A nanobody against a DUF4440 domain-containing protein

An arginine in a loop of the target, a DUF4440 domain-containing protein from Bacillales, offered a partner charge, hydrogen bonding and a long packing surface in a single side chain. The starting nanobody used all of these, approaching the site chiefly through its CDR3 loop. Every structure and binding outcome described here was computed rather than measured.

Target sequence: MTFHFNEAVNDVEDKQLEEHILLLEKQVMEYDYQKLSSLLAEDFREFGNSGTKYTKQDQLDSVINKNSPKHNNRFSVTEFKVNMLSPDVVLATYKTLRERDLKQSLRSSIWQNNGERWQMTFHQGTPTS

Starting nanobody: QVQLVESGGGLVQAGGSLRLSCAASGFTFSDDNNHWYRQAPGKEREWVAAIYTIDGSTHYADSVKGRFTISRDNAKNTVYLQMNSLKPEDTAVYYCNVITEDGLLKFYDYWGQGTQVTVSA

Structure prediction before any mutation:
Amino acid sequence: MTFHFNEAVNDVEDKQLEEHILLLEKQVMEYDYQKLSSLLAEDFREFGNSGTKYTKQDQLDSVINKNSPKHNNRFSVTEFKVNMLSPDVVLATYKTLRERDLKQSLRSSIWQNNGERWQMTFHQGTPTS
Amino acid sequence: QVQLVESGGGLVQAGGSLRLSCAASGFTFSDDNNHWYRQAPGKEREWVAAIYTIDGSTHYADSVKGRFTISRDNAKNTVYLQMNSLKPEDTAVYYCNVITEDGLLKFYDYWGQGTQVTVSA
């Protein structure tokens, strides 16, 4: 006898995962070295607007740069969605508004669970009008 | 190395005009928003004007609307502030500013050293 899978429990878990990943995305944007070091995978990569490829170390270096806009660079996040690509891998997509000067971007991230925690393995932003 | 260098300040009588320039080296203005700020003696630094690259729009503090015009020349990698009908209240050090962005955490907040504008009665 085959029972229906419990779709209501899966929906709650998906929403909880989405809220958790959103929290982690916001923590990446806090420019806190220790949090960032924990949240980025060792093989993290980002493709920049210029076509430059960035590593985890590149991101950690950005946080300690004297010209880093730690408290002057706040973002509003909207349209946040998580798609589960596998039990341990999610795609996050969202829009950011940089509050200081209203610059907007569409963003995508890949998060992977390594058995202990979720870490970002990939990010790419696309500026919009 | 990245630098912003302001020029064009000086002493001018009330009602006069000055044009400030902000030349960038070590990077190219492309998709970045440019700002002018000013700081009068004993006061907090205040925002004056912005030009947004995405739509070319310009924005001004109420105290300078109709008198100041911000513009950008991408070929010269330079931002300008045309200041007309200057008042003694406009006396300040003027700073240009850009936040560059190339990735999620690749933001850098660059400031020039400033140029003095003094408006005499």

Residues are numbered sequentially along each chain, without an antibody numbering scheme. Every substitution was made in the binder, and each mutant was built on and compared with the current lead, initially the starting nanobody.

Glu101→Ser + Leu105→Phe was flagged in the prediction as possibly neutral for affinity. The serine kept a hydrogen bond to target Arg98 but gave up salt bridges with Arg98, Lys103 and Arg107. The phenylalanine left target Leu36 and Gln59 for a patch including Met29, Phe75 and Tyr94. New packing may have offset lost charge pairing. Neither substitution was kept.

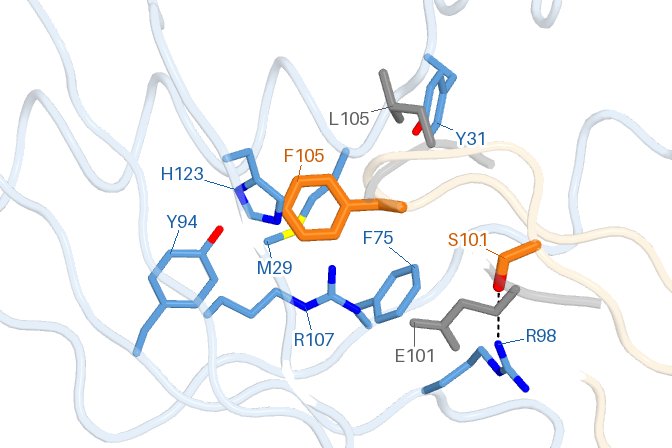
Glu101→Ser + Leu105→Phe, with old side chains in gray, new ones in orange, and target residues, including Phe75, Tyr94 and Arg98, in blue. Each close-up shows one of several predicted models, with close polar atoms joined by dashes; a bond that most other predictions lack is treated as absent in the text.

The Lys106→Phe + Tyr108→Ile mutant was predicted to engage the target less strongly than the current lead did. Both original residues had hydrogen-bonded to target Ser62, and the lysine also to the backbone of Asp58. The nonpolar replacements could not supply such bonds, a plausible cost, although the mutant could not be placed reliably on the target.

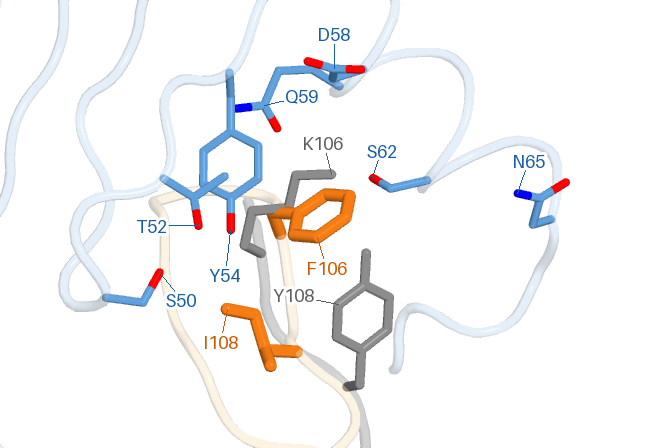
Lys106→Phe + Tyr108→Ile with target Tyr54, Asp58 and Ser62.

With Asn33→His in place, the binder outperformed the current lead in predicted binding. The CDR1 asparagine had hydrogen-bonded to target Asp101. Histidine bonded to that residue's backbone and also lay against target Lys103, which gained a salt bridge with binder Asp32. The ring's broader surface probably suited this edge of the site, and it was carried forward.

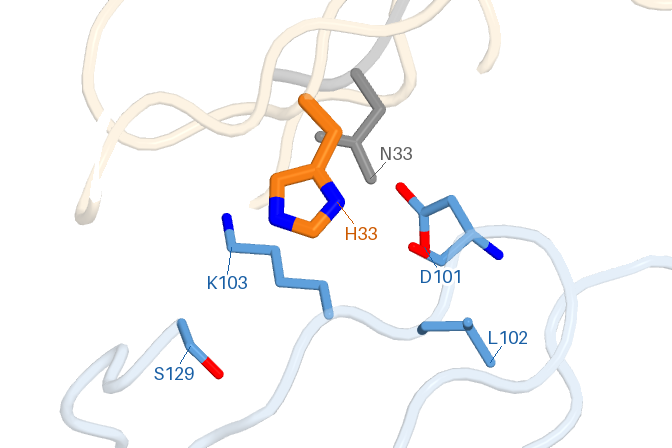
Asn33→His with target Asp101, Leu102 and Lys103.

His35→Arg + Asn97→Leu was flagged for a large predicted loss of affinity. The histidine had rested on target Asp101, and the asparagine had hydrogen-bonded to target Arg100, the loop arginine. No dependable model of the complex emerged. Removing a polar partner of Arg100 while adding positive charge nearby may have been responsible, but the effects were not separated.

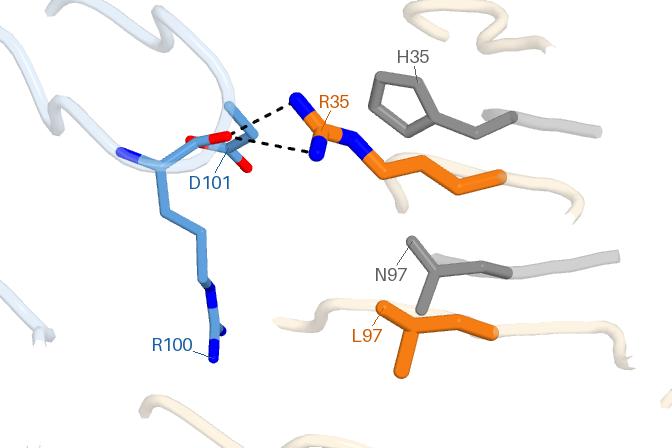
His35→Arg + Asn97→Leu with target Arg100 and Asp101.

The Gly103→Ser mutant was expected to bind about as strongly as the current lead. Where glycine had only grazed target Glu46, serine packed against Glu46 and Tyr54 and hydrogen-bonded to Gln59. Neighboring CDR3 residues lost contacts, perhaps cancelling the benefit, and glycine stayed.

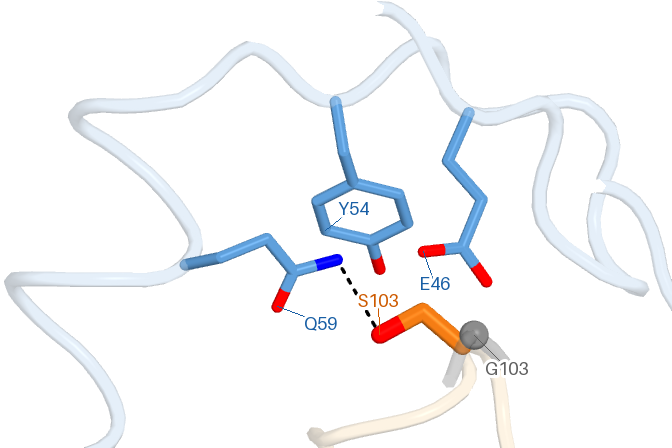
Gly103→Ser with target Glu46, Tyr54 and Gln59.

Carrying Lys106→Gln + Phe107→Tyr, the binder was predicted to outperform the current lead. Glutamine gave up the lysine's contacts with target Asp58, retained those with Tyr54 and Ser62, and added a hydrogen bond to Gln59. Tyrosine exchanged the phenylalanine's packing around target Pro69 and Phe75 for a backbone hydrogen bond to Lys66. An amide, able to donate and accept hydrogen bonds, may fit this polar patch well, but the gain belonged to the pair, and both were kept.

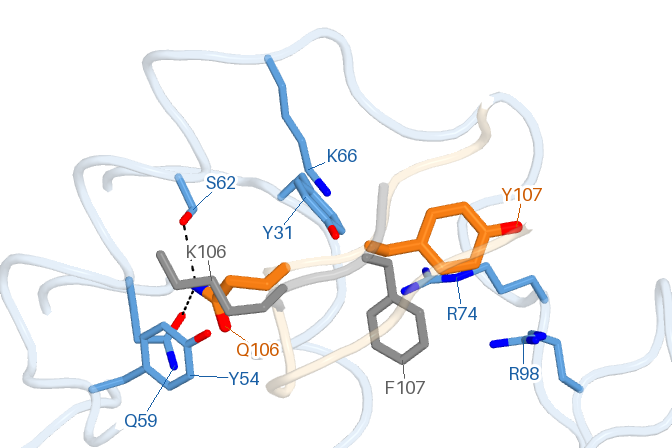
Lys106→Gln + Phe107→Tyr with target Gln59, Ser62 and Lys66.

For Ile99→Leu + Thr100→Tyr, the prediction pointed to an affinity gain. Leucine lay against target Arg98 and Arg100, as isoleucine had, and added a backbone hydrogen bond to Arg98. Tyrosine merely brushed target Ser50, whereas threonine had lacked any consistent contact. Binder Asp32 and Tyr107 also picked up target Arg98, suggesting a better fit around that arginine. Both substitutions entered the current lead.

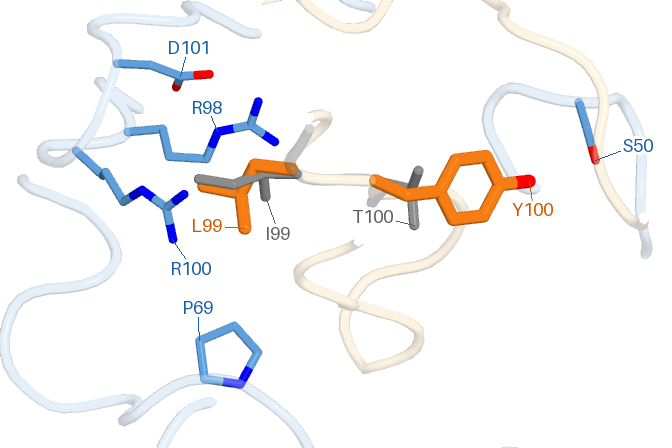
Ile99→Leu + Thr100→Tyr with target Ser50, Arg98 and Arg100.

The Asp31→Ala + Leu104→Ile mutant engaged the target, as modelled, about as strongly as the current lead did. Alanine preserved packing on target Pro127 and added a backbone hydrogen bond to Lys103. Isoleucine retained the leucine's contacts with target Met29, His123 and Glu46, as might be expected of a similar hydrophobic side chain. The pair was not adopted.

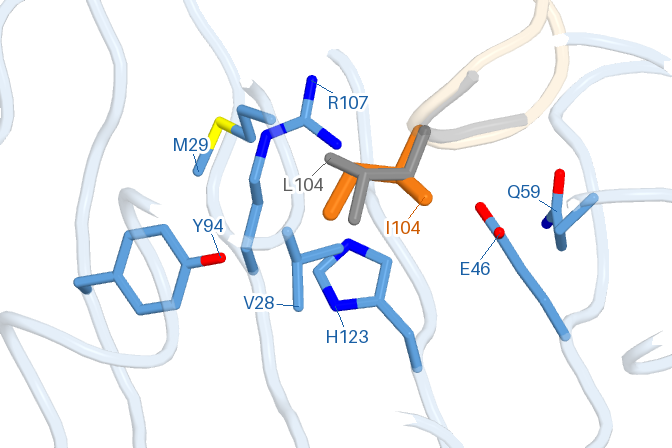
Leu104→Ile with target Met29, Glu46 and His123.

With Leu99→Asp + Tyr108→Thr in place, predicted binding fell far below that of the current lead. Aspartate replaced the leucine's packing with salt bridges to target Arg98 and Arg100, but sat near the like charge of Asp101. Threonine lost the tyrosine's contact with target Lys66. The binder shifted, and its Asp32 lost salt bridges to target Arg98 and Lys103. The new ion pairs apparently could not repay these combined costs.

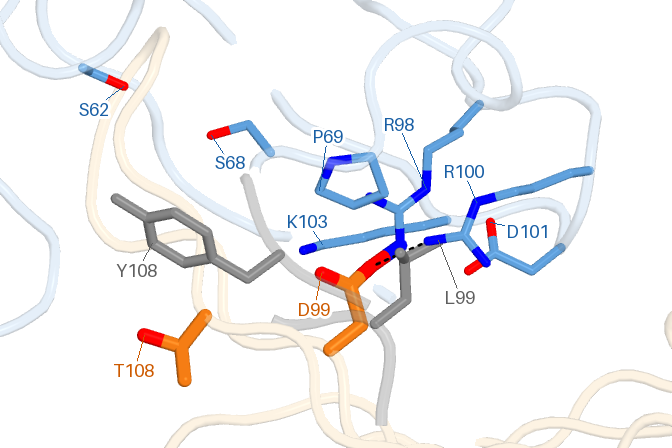
Leu99→Asp + Tyr108→Thr with target Arg98, Arg100 and Asp101.

Asp102→Lys was flagged as making little difference to predicted affinity. The aspartate had made a hydrogen-bond network with target Asn49, Ser50 and Tyr54. Lysine instead made a backbone hydrogen bond to target Gln59, in a shifted pose that brought binder Tyr37 to target Arg100. The rearrangement may have compensated, though the contacts did not fully explain this tolerance. Aspartate was retained.

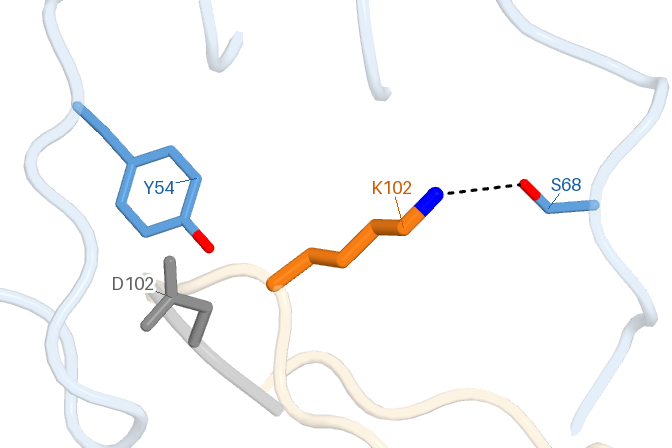
Asp102→Lys with target Tyr54 and Ser68, the old binder laid onto the new pose.

The Leu105→Gly mutant was computed to engage the target far less strongly than the current lead did. Leucine had nestled against target Tyr31, Leu36 and Gln59, whereas glycine scarcely reached Phe75 and Arg107. Binder Leu104 and Gln106 lost packing as well. Since phenylalanine had been tolerated here in a double mutant, the likely requirement was hydrophobic bulk, and glycine may also have loosened the loop.

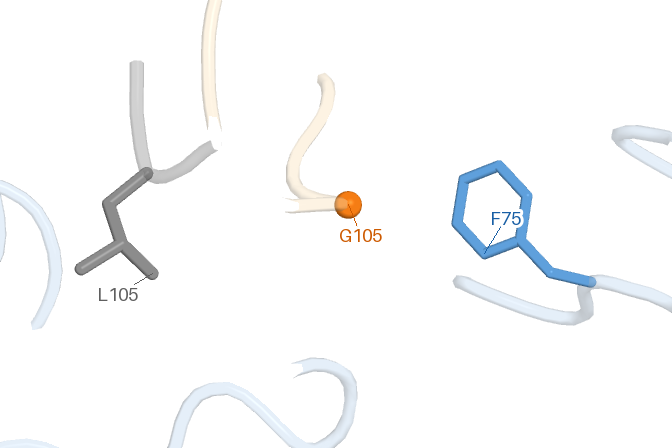
Leu105→Gly with target Phe75, the old binder laid onto the new pose.

With Asp102→His + Leu104→Asn, the binder underperformed the current lead in the prediction. The pose shifted, and histidine left the aspartate's network for target Gln59 and Ser62. Asparagine hydrogen-bonded to target Glu46 but lost the leucine's packing on Met29 and His123. Because binder position 102 had accepted lysine, the lost hydrophobic contact at 104 was the likelier cause, though it was not tested alone.

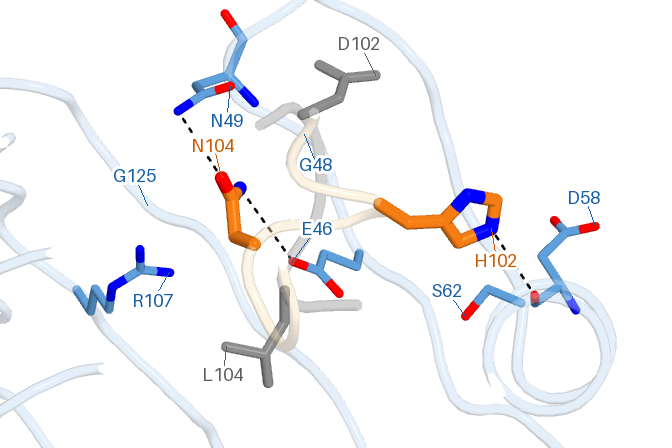
Asp102→His + Leu104→Asn with target Glu46, Asn49, Ser62 and Arg107.

For Tyr100→Asn, the prediction suggested essentially unchanged affinity. The tyrosine's glancing contact with target Ser50 disappeared, and asparagine found no lasting partner. This hinted that Leu99 had mattered more in the earlier paired gain. Tyrosine remained in the current lead.

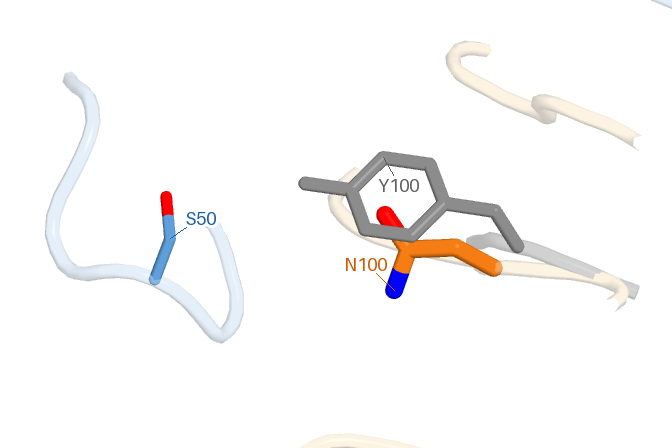
Tyr100→Asn with target Ser50.

The Asp31→Ile mutant was predicted to engage the target more strongly than the current lead did, and replaced it. Aspartate had touched target Pro127, while isoleucine packed against Asn49 and Ser50. Alanine here had brought no gain in a double mutant, so the larger nonpolar surface probably counted for more than removal of the charge.

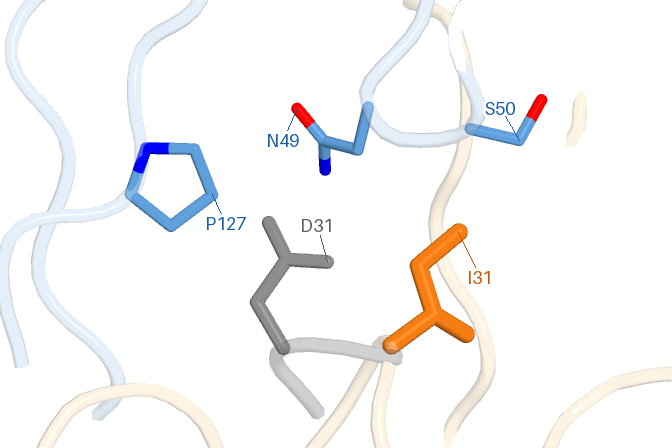
Asp31→Ile with target Asn49, Ser50 and Pro127.

With Asp109→Asn in place, the binder was predicted to fall far short of the current lead. The aspartate had formed a salt bridge with target Arg100, and the mutant yielded no trustworthy bound arrangement. Asparagine is nearly the same size but neutral, which implicated the lost charge.

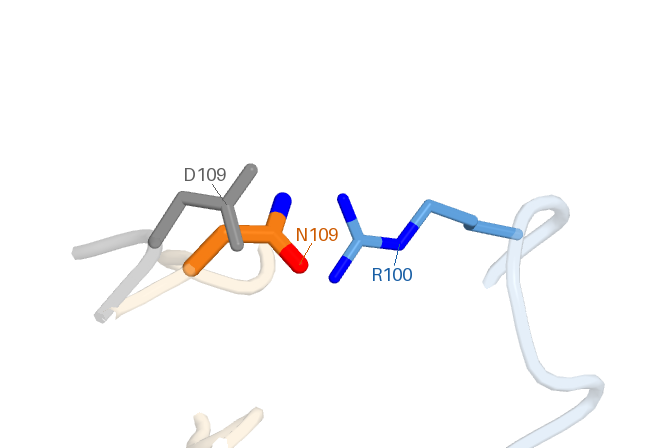
Asp109→Asn with target Arg100, the mutant laid onto the earlier design's pose.

Tyr107→Phe was flagged as possibly neutral for computed affinity. Without its hydroxyl, the ring moved from target Pro69 and Arg74 to Asn73. Either aromatic residue seemed to serve, pointing to Gln106 as the likelier source of that pair's earlier gain. Tyrosine was kept.

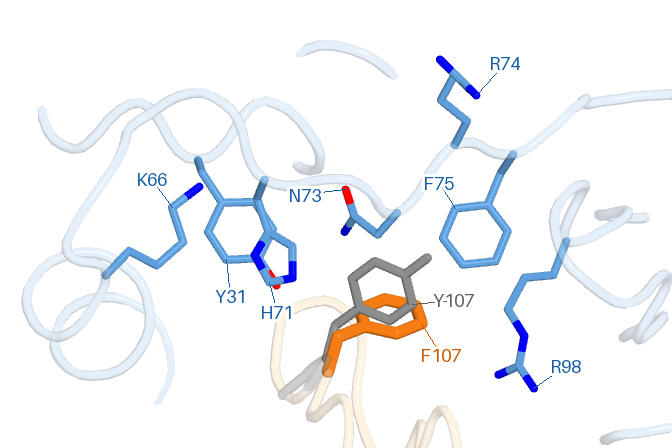
Tyr107→Phe with target Asn73, Arg74 and Phe75.

The best design overall carried Asp31→Ile + Asn33→His + Ile99→Leu + Thr100→Tyr + Lys106→Gln + Phe107→Tyr. It was predicted to bind far better than the starting nanobody, with a confidently modelled interface.

Final sequence: QVQLVESGGGLVQAGGSLRLSCAASGFTFSIDHNHWYRQAPGKEREWVAAIYTIDGSTHYADSVKGRFTISRDNAKNTVYLQMNSLKPEDTAVYYCNVLYEDGLLQYYDYWGQGTQVTVSA

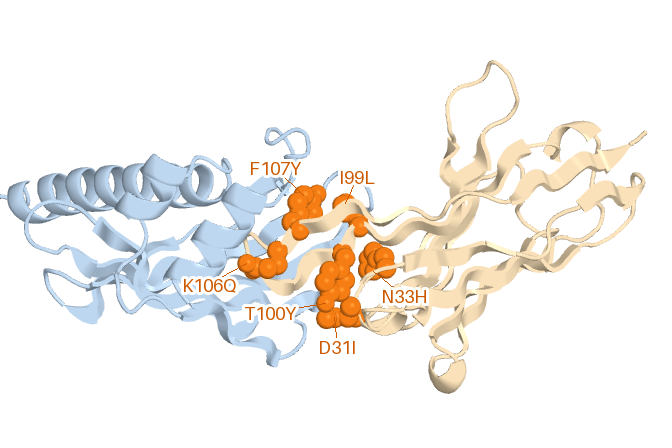
The whole final complex, with the target in pale blue, the binder in pale orange and side chains that differ from the start as orange spheres.

Taken together, the predictions favored a binder with a negative charge at position 109, facing target Arg100, and a bulky hydrophobic residue at 105, where leucine met target Tyr31 and Leu36. They also favored isoleucine at 31 and histidine at 33 in CDR1. Less directly, paired substitutions supported aliphatic side chains at binder positions 99 and 104, glutamine at 106, and retention of His35 and Asn97. Binder positions 100, 102, 103 and 107 accepted some variation without benefit. The changes to avoid were neutralizing Asp109, stripping the side chain from 105 and, on the evidence of double mutants, placing an acid at 99, a polar residue at 104, or nonpolar residues at both 106 and 108.